Client: The target is a DUF6593 domain-containing protein from an unclassified Peniophora.

Target sequence: MELYSTHSDVSKTELVNNTGAIVYRITTELHLSKSKTTVTRFESEDDKSDGQQPVVIAEIVWHHFDDDEITFRGQQREAQSFCPNHGMMADRREFTGTSGRAYYWTESTLHTTDGVEAARWHNRSHGIFNGHPHKAYLFIADVEIVNDLDEIILVMVYHFTKMSEEVENVAVVLPAGVEPSKTD

Starting minibinder: SEELKDLKEYIPVVEKEYDKIVKAGSPNTLIDLIKFLIKATAIFIKYVRIKIKEKKKELGLPN

In silico complex, binder last:
């Protein structure tokens, strides 16, 4: 099962299914003292009504000098309590889904605790060398994790944002000439 | 203005972190203060760049 991203920035995107329907919308409000990311799920139609009813499933409050805060289905927790990482490089972000199954994100892959890869993020490809161009997408290999998809998406957004911050802090002089292709 | 309000809310956040570092009194206090000042400045500059880009787009001005 694939969820395609409409934008490269996971904190400001929509995740759409194979039919083009929006499944998640991730939005971010930027303020100087703190920022807030909101994860909204669009529910499936059961009776062919026109409106997908959006449900805010989570919020992330980003702090500059204090721990971040995650609110999931109305329950506020510190991010280190919700999805602790192991190691100084934030290379393994652990969490438990509503089903009671345990997962961790490492780099672009989601694993169950037995180490089986359950999902993988694929960056956008321009298709210049060996492939066809494609949008960024999340590939879900194990359909049983779909019951925990809300938490999986939430922790993905948090994990990728924290990895991106770490790269930005180390490499203060990034190449300014890197632009997204318009051929997506 | 909204930007002035954002700045007014940022000052106490920065002051609180400065006080925390100084109160800790570690052997690395000077290094920690330098890292903190670099980070706080980078946060502010990034915010200003974003706000300038937003204003230029509203007014149709070139980058």
């Amino acid at each position: 099962m694939e969820l395609y991203s409409t934008h490269s920035d996971v904190s400001k995107t929509e995740l759409v299914n194979n039919t083009g329907a929006i499944v998640y919308r991730i939005t971010t409000e930027l303020h100087l003292s703190k920022s807030k990311t909101t994860v909204t799920r669009f529910e499936s139609e059961d009776d062919k009504s026109d409106g997908q009813q959006p449900v805010v499933i989570a919020e992330i409050v980003w702090h500059h000098f204090d721990d971040d805060e995650i609110t999931f289905r109305g329950q506020q927790r510190e991010a280190q309590s919700f999805c602790p990482n192991h190691g100084m490089m934030a290379d393994r972000r652990e969490f438990t889904g509503t089903s009671g199954r345990a997962y961790y994100w490492t780099e672009s892959t989601l694993h169950t605790t037995d180490g089986v890869e359950a999902a993988r993020w694929h960056n956008r490809s321009h298709g210049i060398f060996n492939g066809h161009p494609h949008k960024a997408y999340l590939f879900i290999a194990d359909v049983e994790i779909v019951n925990d998809l809300d938490e999986i998406i939430l922790v993905m957004v948090y994990h990728f944002t924290k990895m991106s911050e770490e790269v930005e802090n180390v490499a203060v002089v990034l190449p300014a000439g890197v632009e997204p292709s318009k051929t997506d | 203005s909204e930007e002035l309000k954002d700045l007014k809310e940022y000052i106490p956040v920065v002051e609180k972190e400065y006080d925390k570092i100084v109160k800790a009194g570690s052997p690395n206090t000077l290094i920690d203060l330098i890292k903190f000042l670099i980070k706080a400045t980078a946060i502010f500059i990034k915010y200003v760049r974003i706000k300038i880009k937003e204003k230029k787009k509203e007014l149709g001005l070139p980058n």

Consultant: All structures and binding changes here are computed, and none is confirmed by measurement.

Client: Does Ser1→Asn + Glu9→Asp + Val14→Ala in the binder leave binding intact?

Consultant: No, it is predicted to impair binding. Position 1 stays clear of the target, Asp9 grazes target Ser33 as Glu9 does, and Ala14 now brushes target Phe65. Some packing is even gained elsewhere, so the contacts don't explain the decline. The starting design remains the parent.

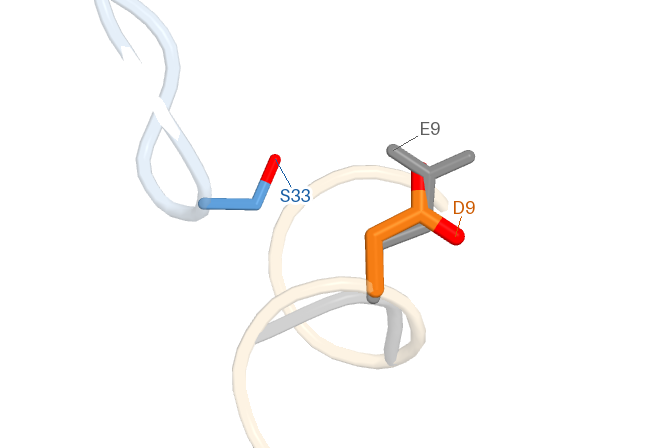
Glu9→Asp beside target Ser33, with the old side chain gray, the new one orange and the target blue. Each close-up shows one of several predicted models, with close polar atoms joined by dashes; the text goes by what most predictions agree on, which may be fewer bonds.

Client: Does Glu9→Asn + Tyr10→Phe + Ile43→Met give the target a stronger partner than the parent?

Consultant: No, a far weaker one is predicted, with no reliable binding pose. In the parent, Tyr10 on helix 1 rests against target Leu32, and Ile43 on helix 2 against target His64. Losing the tyrosine's hydroxyl or the isoleucine's branched shape could matter.

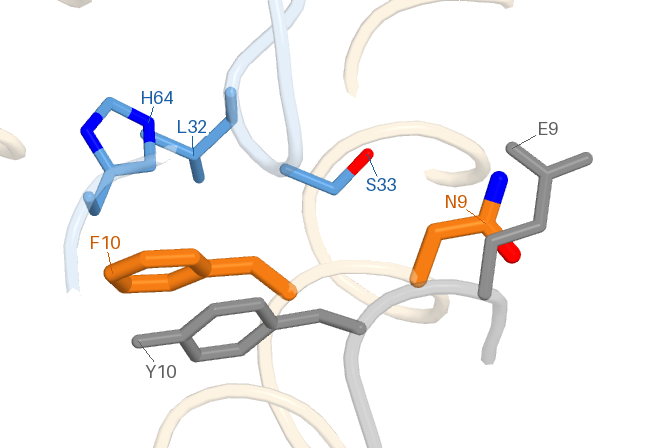
Tyr10→Phe and Glu9→Asn with target Leu32, Ser33 and His64.

Client: Does Tyr10→Phe + Glu17→Gln + Ile50→Val retain, exceed or fall short of the parent's binding?

Consultant: It retains it, by prediction, and the parent stays. Phe10, Gln17 and Val50 keep their predecessors' packing on target Leu32, Phe65 and Leu30, respectively. The hydroxyl at position 10 seems dispensable, which shifts suspicion for the previous result toward Met43 or Asn9.

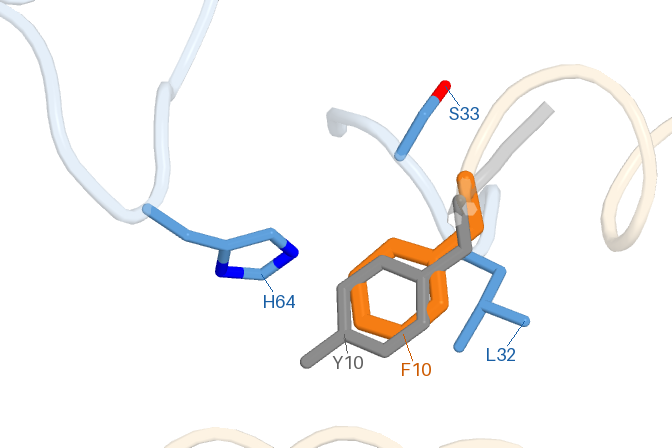
Tyr10→Phe with target Leu32, Ser33 and His64.

Client: Could Leu7→Met + Ile43→Tyr + Tyr47→Gly boost binding?

Consultant: No, predicted binding drops sharply, and the pose is uncertain. The parent's Leu7 only grazes target Leu32, but its Tyr47 covers target Leu30, His31 and Leu32. Glycine removes that cover and tends to loosen helices, while Tyr43 may crowd target His64.

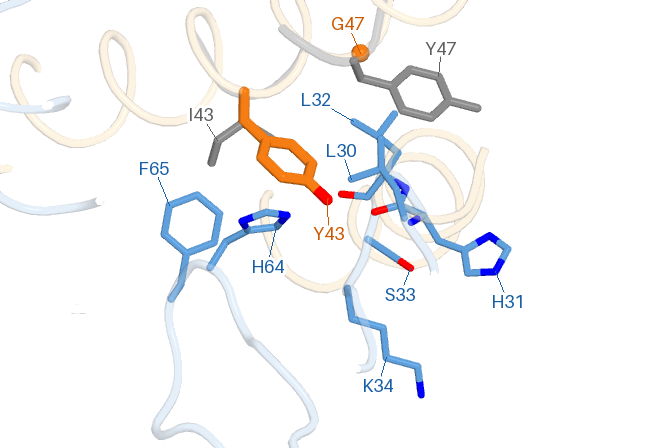
Ile43→Tyr and Tyr47→Gly with target Leu30 to Lys34, His64 and Phe65.

Client: Does Asp6→Phe + Ile43→Tyr + Tyr47→Asp reduce affinity?

Consultant: Yes, predicted affinity decreases greatly, with no convincing complex. Aspartate at 47 would put a charge beside the target's leucines, and both other sites gain bulky rings, including position 6, where the parent only skims target His31 and Leu32.

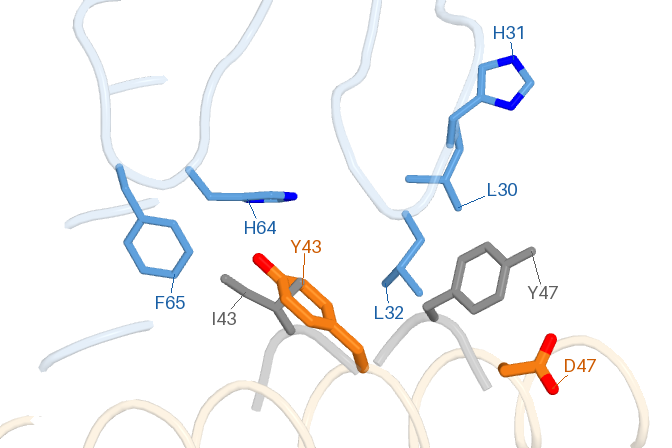
Ile43→Tyr and Tyr47→Asp with target Leu30, His31, Leu32, His64 and Phe65.

Client: How does Glu15→Tyr + Ile43→Val + Lys57→Arg change affinity?

Consultant: The prediction lowers it greatly and yields no dependable pose. Of the three original residues, only Ile43 steadily touches the target. Valine, one carbon shorter, may fit less snugly against target His64, though indirect effects of the other substitutions remain possible.

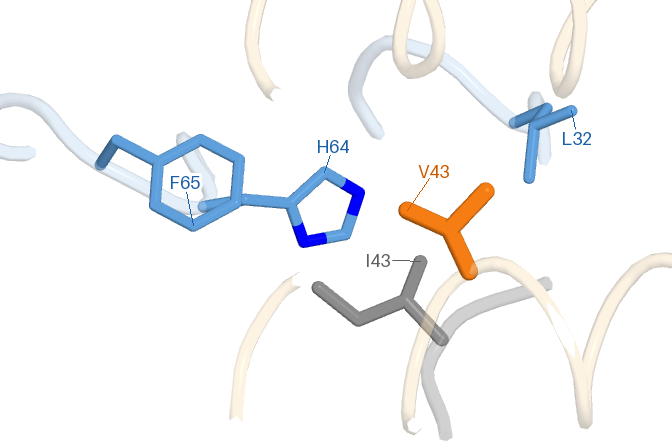
Ile43→Val with target Leu32, His64 and Phe65.

Client: Does binding survive Ile43→Gln + Phe44→Ser + Lys46→Leu?

Consultant: No, modelled binding is severely impaired and the placement unreliable. Polar side chains replace the hydrophobic ones facing target His64 and Leu32, and leucine cannot make Lys46's salt bridge with target Glu168. Any of these could contribute.

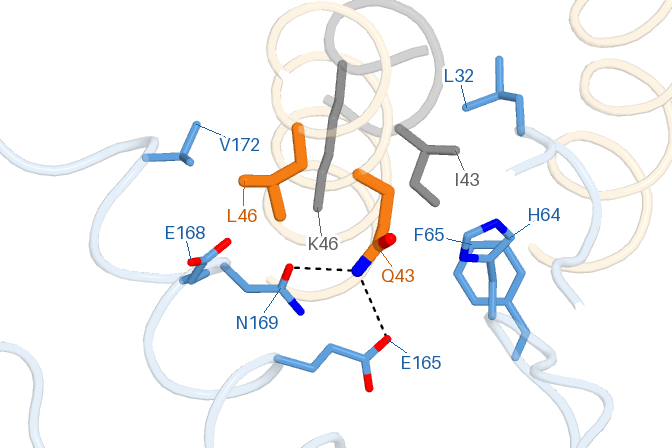
Ile43→Gln and Lys46→Leu with target residues including His64, Phe65 and Glu168.

Client: Does Lys8→Ala + Glu9→Asp + Glu17→Gln make a stronger partner?

Consultant: Yes, a stronger one is predicted, and it becomes the parent. Position 8 has no steady contact either way, and position 9 still grazes target Ser33. Gln17 keeps the packing on target Phe65 while removing a negative charge near target Asp66, plausibly easing repulsion. However, Gln17 and Asp9 each appear in an earlier variant without a gain, so neither earns sole credit.

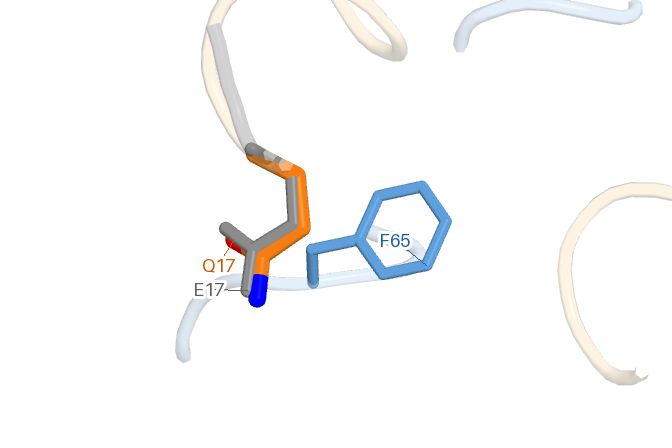
Glu17→Gln beside target Phe65.

Client: How does Asp6→Gly + Val13→Met + Tyr47→Arg measure up to this parent?

Consultant: It falls far short in predicted binding, without a trustworthy pose. The parent's Asp6 hydrogen-bonds to target His31, which a glycine has no side chain to do. Arginine brings charge to Tyr47's largely hydrophobic patch, and methionine alters Val13's fit against target Phe65.

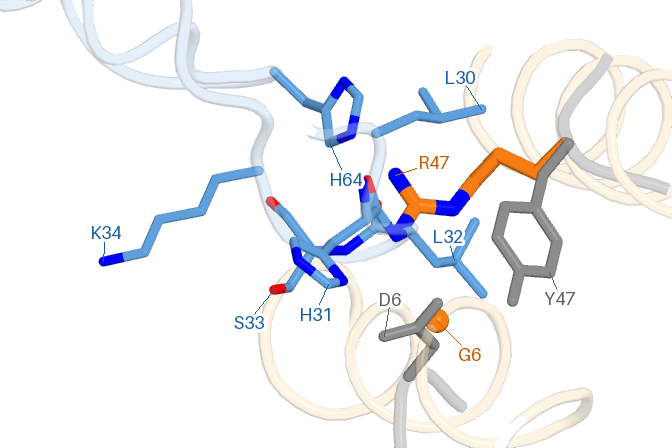
Tyr47→Arg and Asp6→Gly with target Leu30 to Lys34 and His64.

Client: Could Glu2→Lys + Pro12→Lys + Val13→Ile boost binding?

Consultant: Yes, predicted binding rises, making this the new parent. Val13 packs only on target Phe65, whereas the larger Ile13 also reaches target Ser33 and Lys34. Binder Asp6 trades its hydrogen bond with target His31 for bonds to the backbone of target Leu32 and Ser33. Position 2 loses a glancing touch on target His31. Lys12 makes no steady contact, but replacing proline may regularize helix 1. The substitutions' individual shares are unknown.

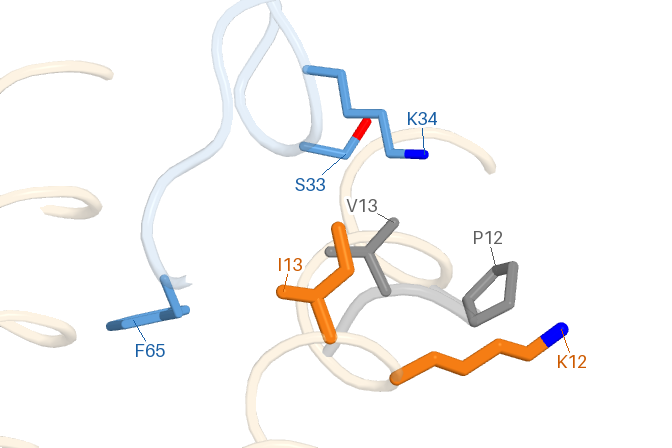
Val13→Ile and Pro12→Lys with target Ser33, Lys34 and Phe65.

Client: Does Leu7→Gln + Gln17→Gly + Lys51→Arg reduce affinity?

Consultant: Yes, computed affinity falls steeply, and the pose is in doubt. Leu7 and Lys51 only brush target Leu32 and Leu30, whereas Gln17 lies against target Phe65. Glycine would forfeit that packing and may destabilize helix 1.

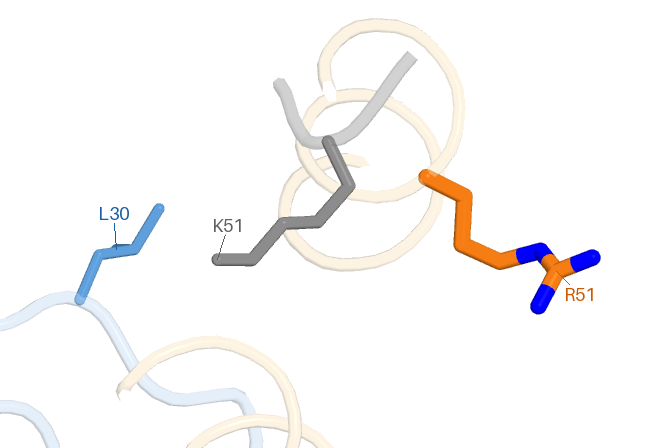
Lys51→Arg beside target Leu30.

Client: How does Tyr10→Arg + Ile50→Glu + Ile52→Val change affinity?

Consultant: It is predicted to lower it greatly, and the binder shifts. Tyr10 packs on target Leu32, Ser33 and His64, but Arg10 merely grazes Leu32 and His64. Glu50 loses Ile50's contact with target Leu30, and position 52 stays uninvolved. Charges seem poor replacements on these hydrophobic surfaces. Despite new packing elsewhere, binder Lys20 loses its salt bridge with target Asp66, and binder Lys39 nears the like-charged target Lys162.

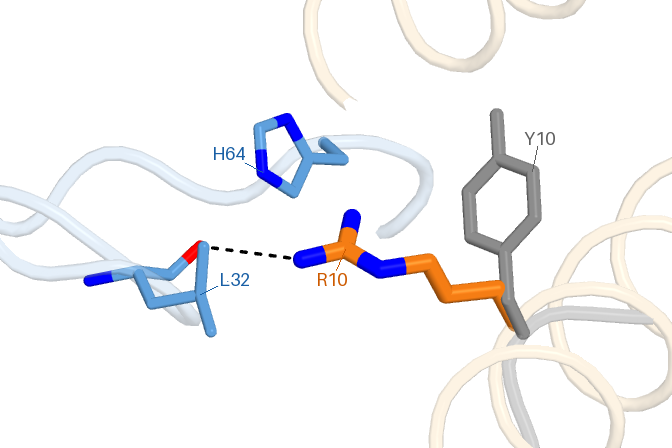
Tyr10→Arg with target Leu32 and His64.

Client: Does Asp6→Gln + Ile43→Asn + Tyr47→Thr leave binding intact?

Consultant: No, predicted binding is badly impaired, with no credible pose. Glutamine may be too long for Asp6's hydrogen bonds to target Leu32 and Ser33. Asn43 and Thr47 offer less hydrophobic surface to target His64 and Phe65 and to the target's leucines.

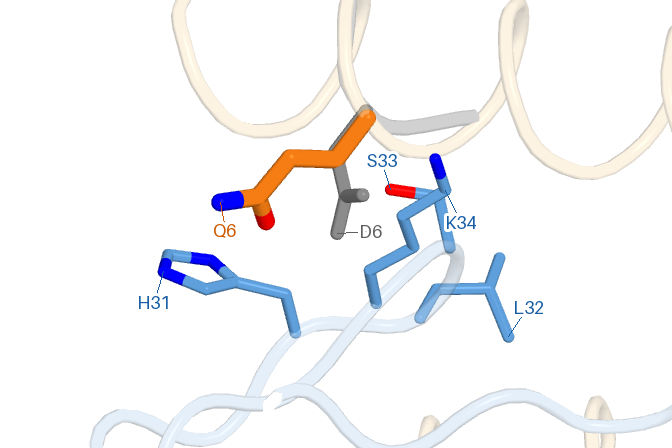
Asp6→Gln with target His31, Leu32, Ser33 and Lys34.

Client: Does Tyr10→Trp + Lys39→Glu + Phe44→Tyr give the target a stronger partner?

Consultant: No, a much weaker one is expected, and its placement is unresolved. The parent's Lys39 hydrogen-bonds to the backbone of target His64, a bond glutamate's side chain cannot donate. Trp10 and Tyr44 also add bulk around target Leu32, possibly too much.

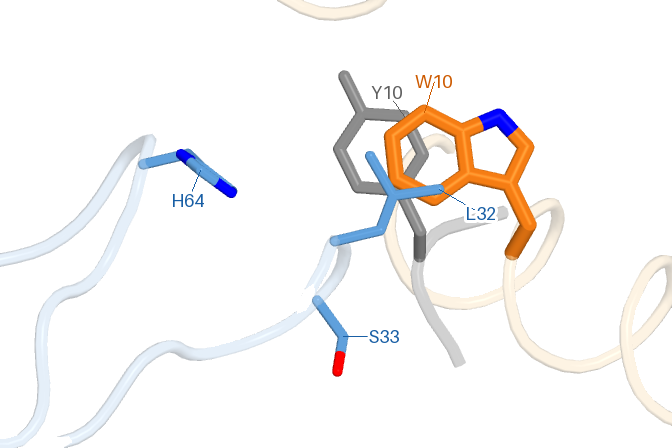
Tyr10→Trp with target Leu32, Ser33 and His64.

Client: Does Phe36→Ile + Lys39→Arg + Arg49→Gln retain, exceed or fall short of the parent's binding?

Consultant: It retains predicted binding, so the parent stands. Ile36 takes over Phe36's packing on target Phe65, suggesting a ring is optional there. Arg39, a donor like lysine, keeps both the bond to target His64's backbone and the contact with target Phe65, which binder Val14 now also touches. Position 49 has no steady contact.

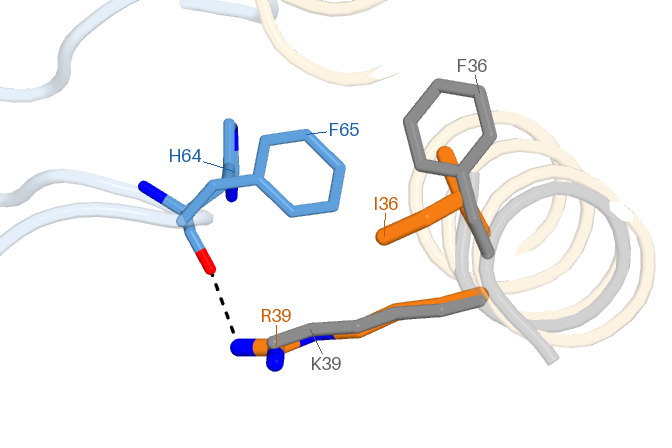
Lys39→Arg and Phe36→Ile with target His64 and Phe65.

Client: Could Tyr10→Ser + Gln17→Ala + Arg49→Val boost binding?

Consultant: No, modelled binding is far weaker, with no secure pose. Serine cannot span target Leu32, Ser33 and His64 as Tyr10 does, and alanine offers target Phe65 less than Gln17. These losses seem likelier causes than position 49, outside the interface.

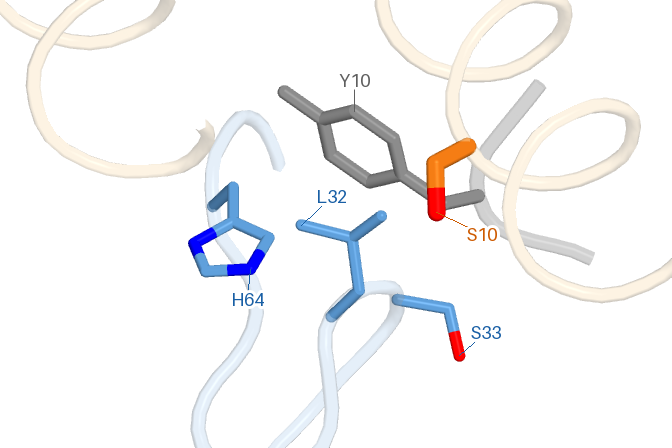
Tyr10→Ser with target Leu32, Ser33 and His64.

Client: Does Asp6→Glu + Ile43→Val + Lys56→Arg reduce affinity?

Consultant: Yes, predicted affinity decreases greatly. The longer Glu6 hydrogen-bonds to target His31 and the backbone of Leu32 but loses Asp6's bonds to target Ser33, which binder Tyr10 also stops touching. Val43 keeps target His64 but loses Phe65, and position 56 remains uninvolved. Side-chain length seems to matter even when the chemistry is conserved.

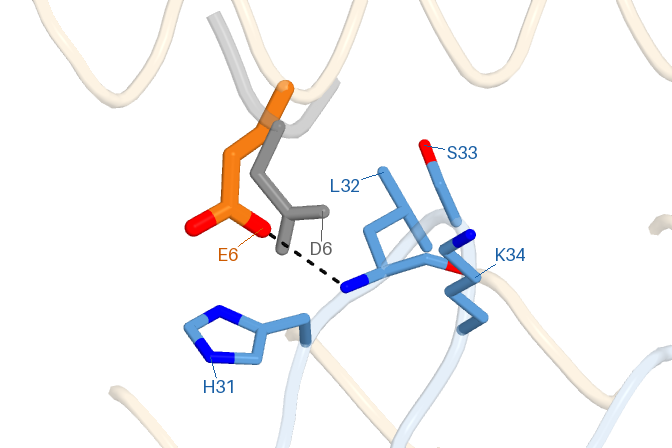
Asp6→Glu with target His31, Leu32, Ser33 and Lys34.

Client: Which design is best overall?

Consultant: The one carrying Lys8→Ala + Glu9→Asp + Glu17→Gln and Glu2→Lys + Pro12→Lys + Val13→Ile. It is predicted to bind far better than the start, with a confidently modelled interface.

Final sequence: SKELKDLADYIKIVEKQYDKIVKAGSPNTLIDLIKFLIKATAIFIKYVRIKIKEKKKELGLPN

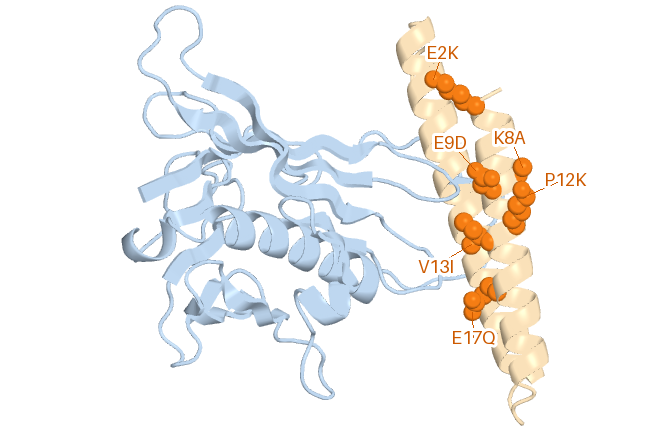
The whole final complex, with the target pale blue, the binder pale orange and side chains that differ from the start as orange spheres.

Client: What does this target want from a binder?

Consultant: The predictions favor two helices packing against the target's loops at Leu30 to Lys34 and His64 to Asp66. On the binder, that means aromatic rings at 10, 44 and 47 around target Leu32, and a hydrophobic side chain at 50 for target Leu30. Isoleucine at 13 and 43, phenylalanine or isoleucine at 36, and neutral Gln17 surround target Phe65.

The favored polar contacts are a short Asp6 bonding to target Leu32 and Ser33, and lysine or arginine at 39 for target His64's backbone. Binder Lys20, Lys46 and Lys53 form salt bridges with target Asp66, Glu168 and Asp184, respectively.

The predictions disfavor charged or very small residues at 10 and 47, charge at 50, an acid at 39, and glycine or alanine at 17. Every variant replacing Asp6, Ile43 or Tyr47 fares far worse, though always alongside other substitutions, so these preferences remain inferences.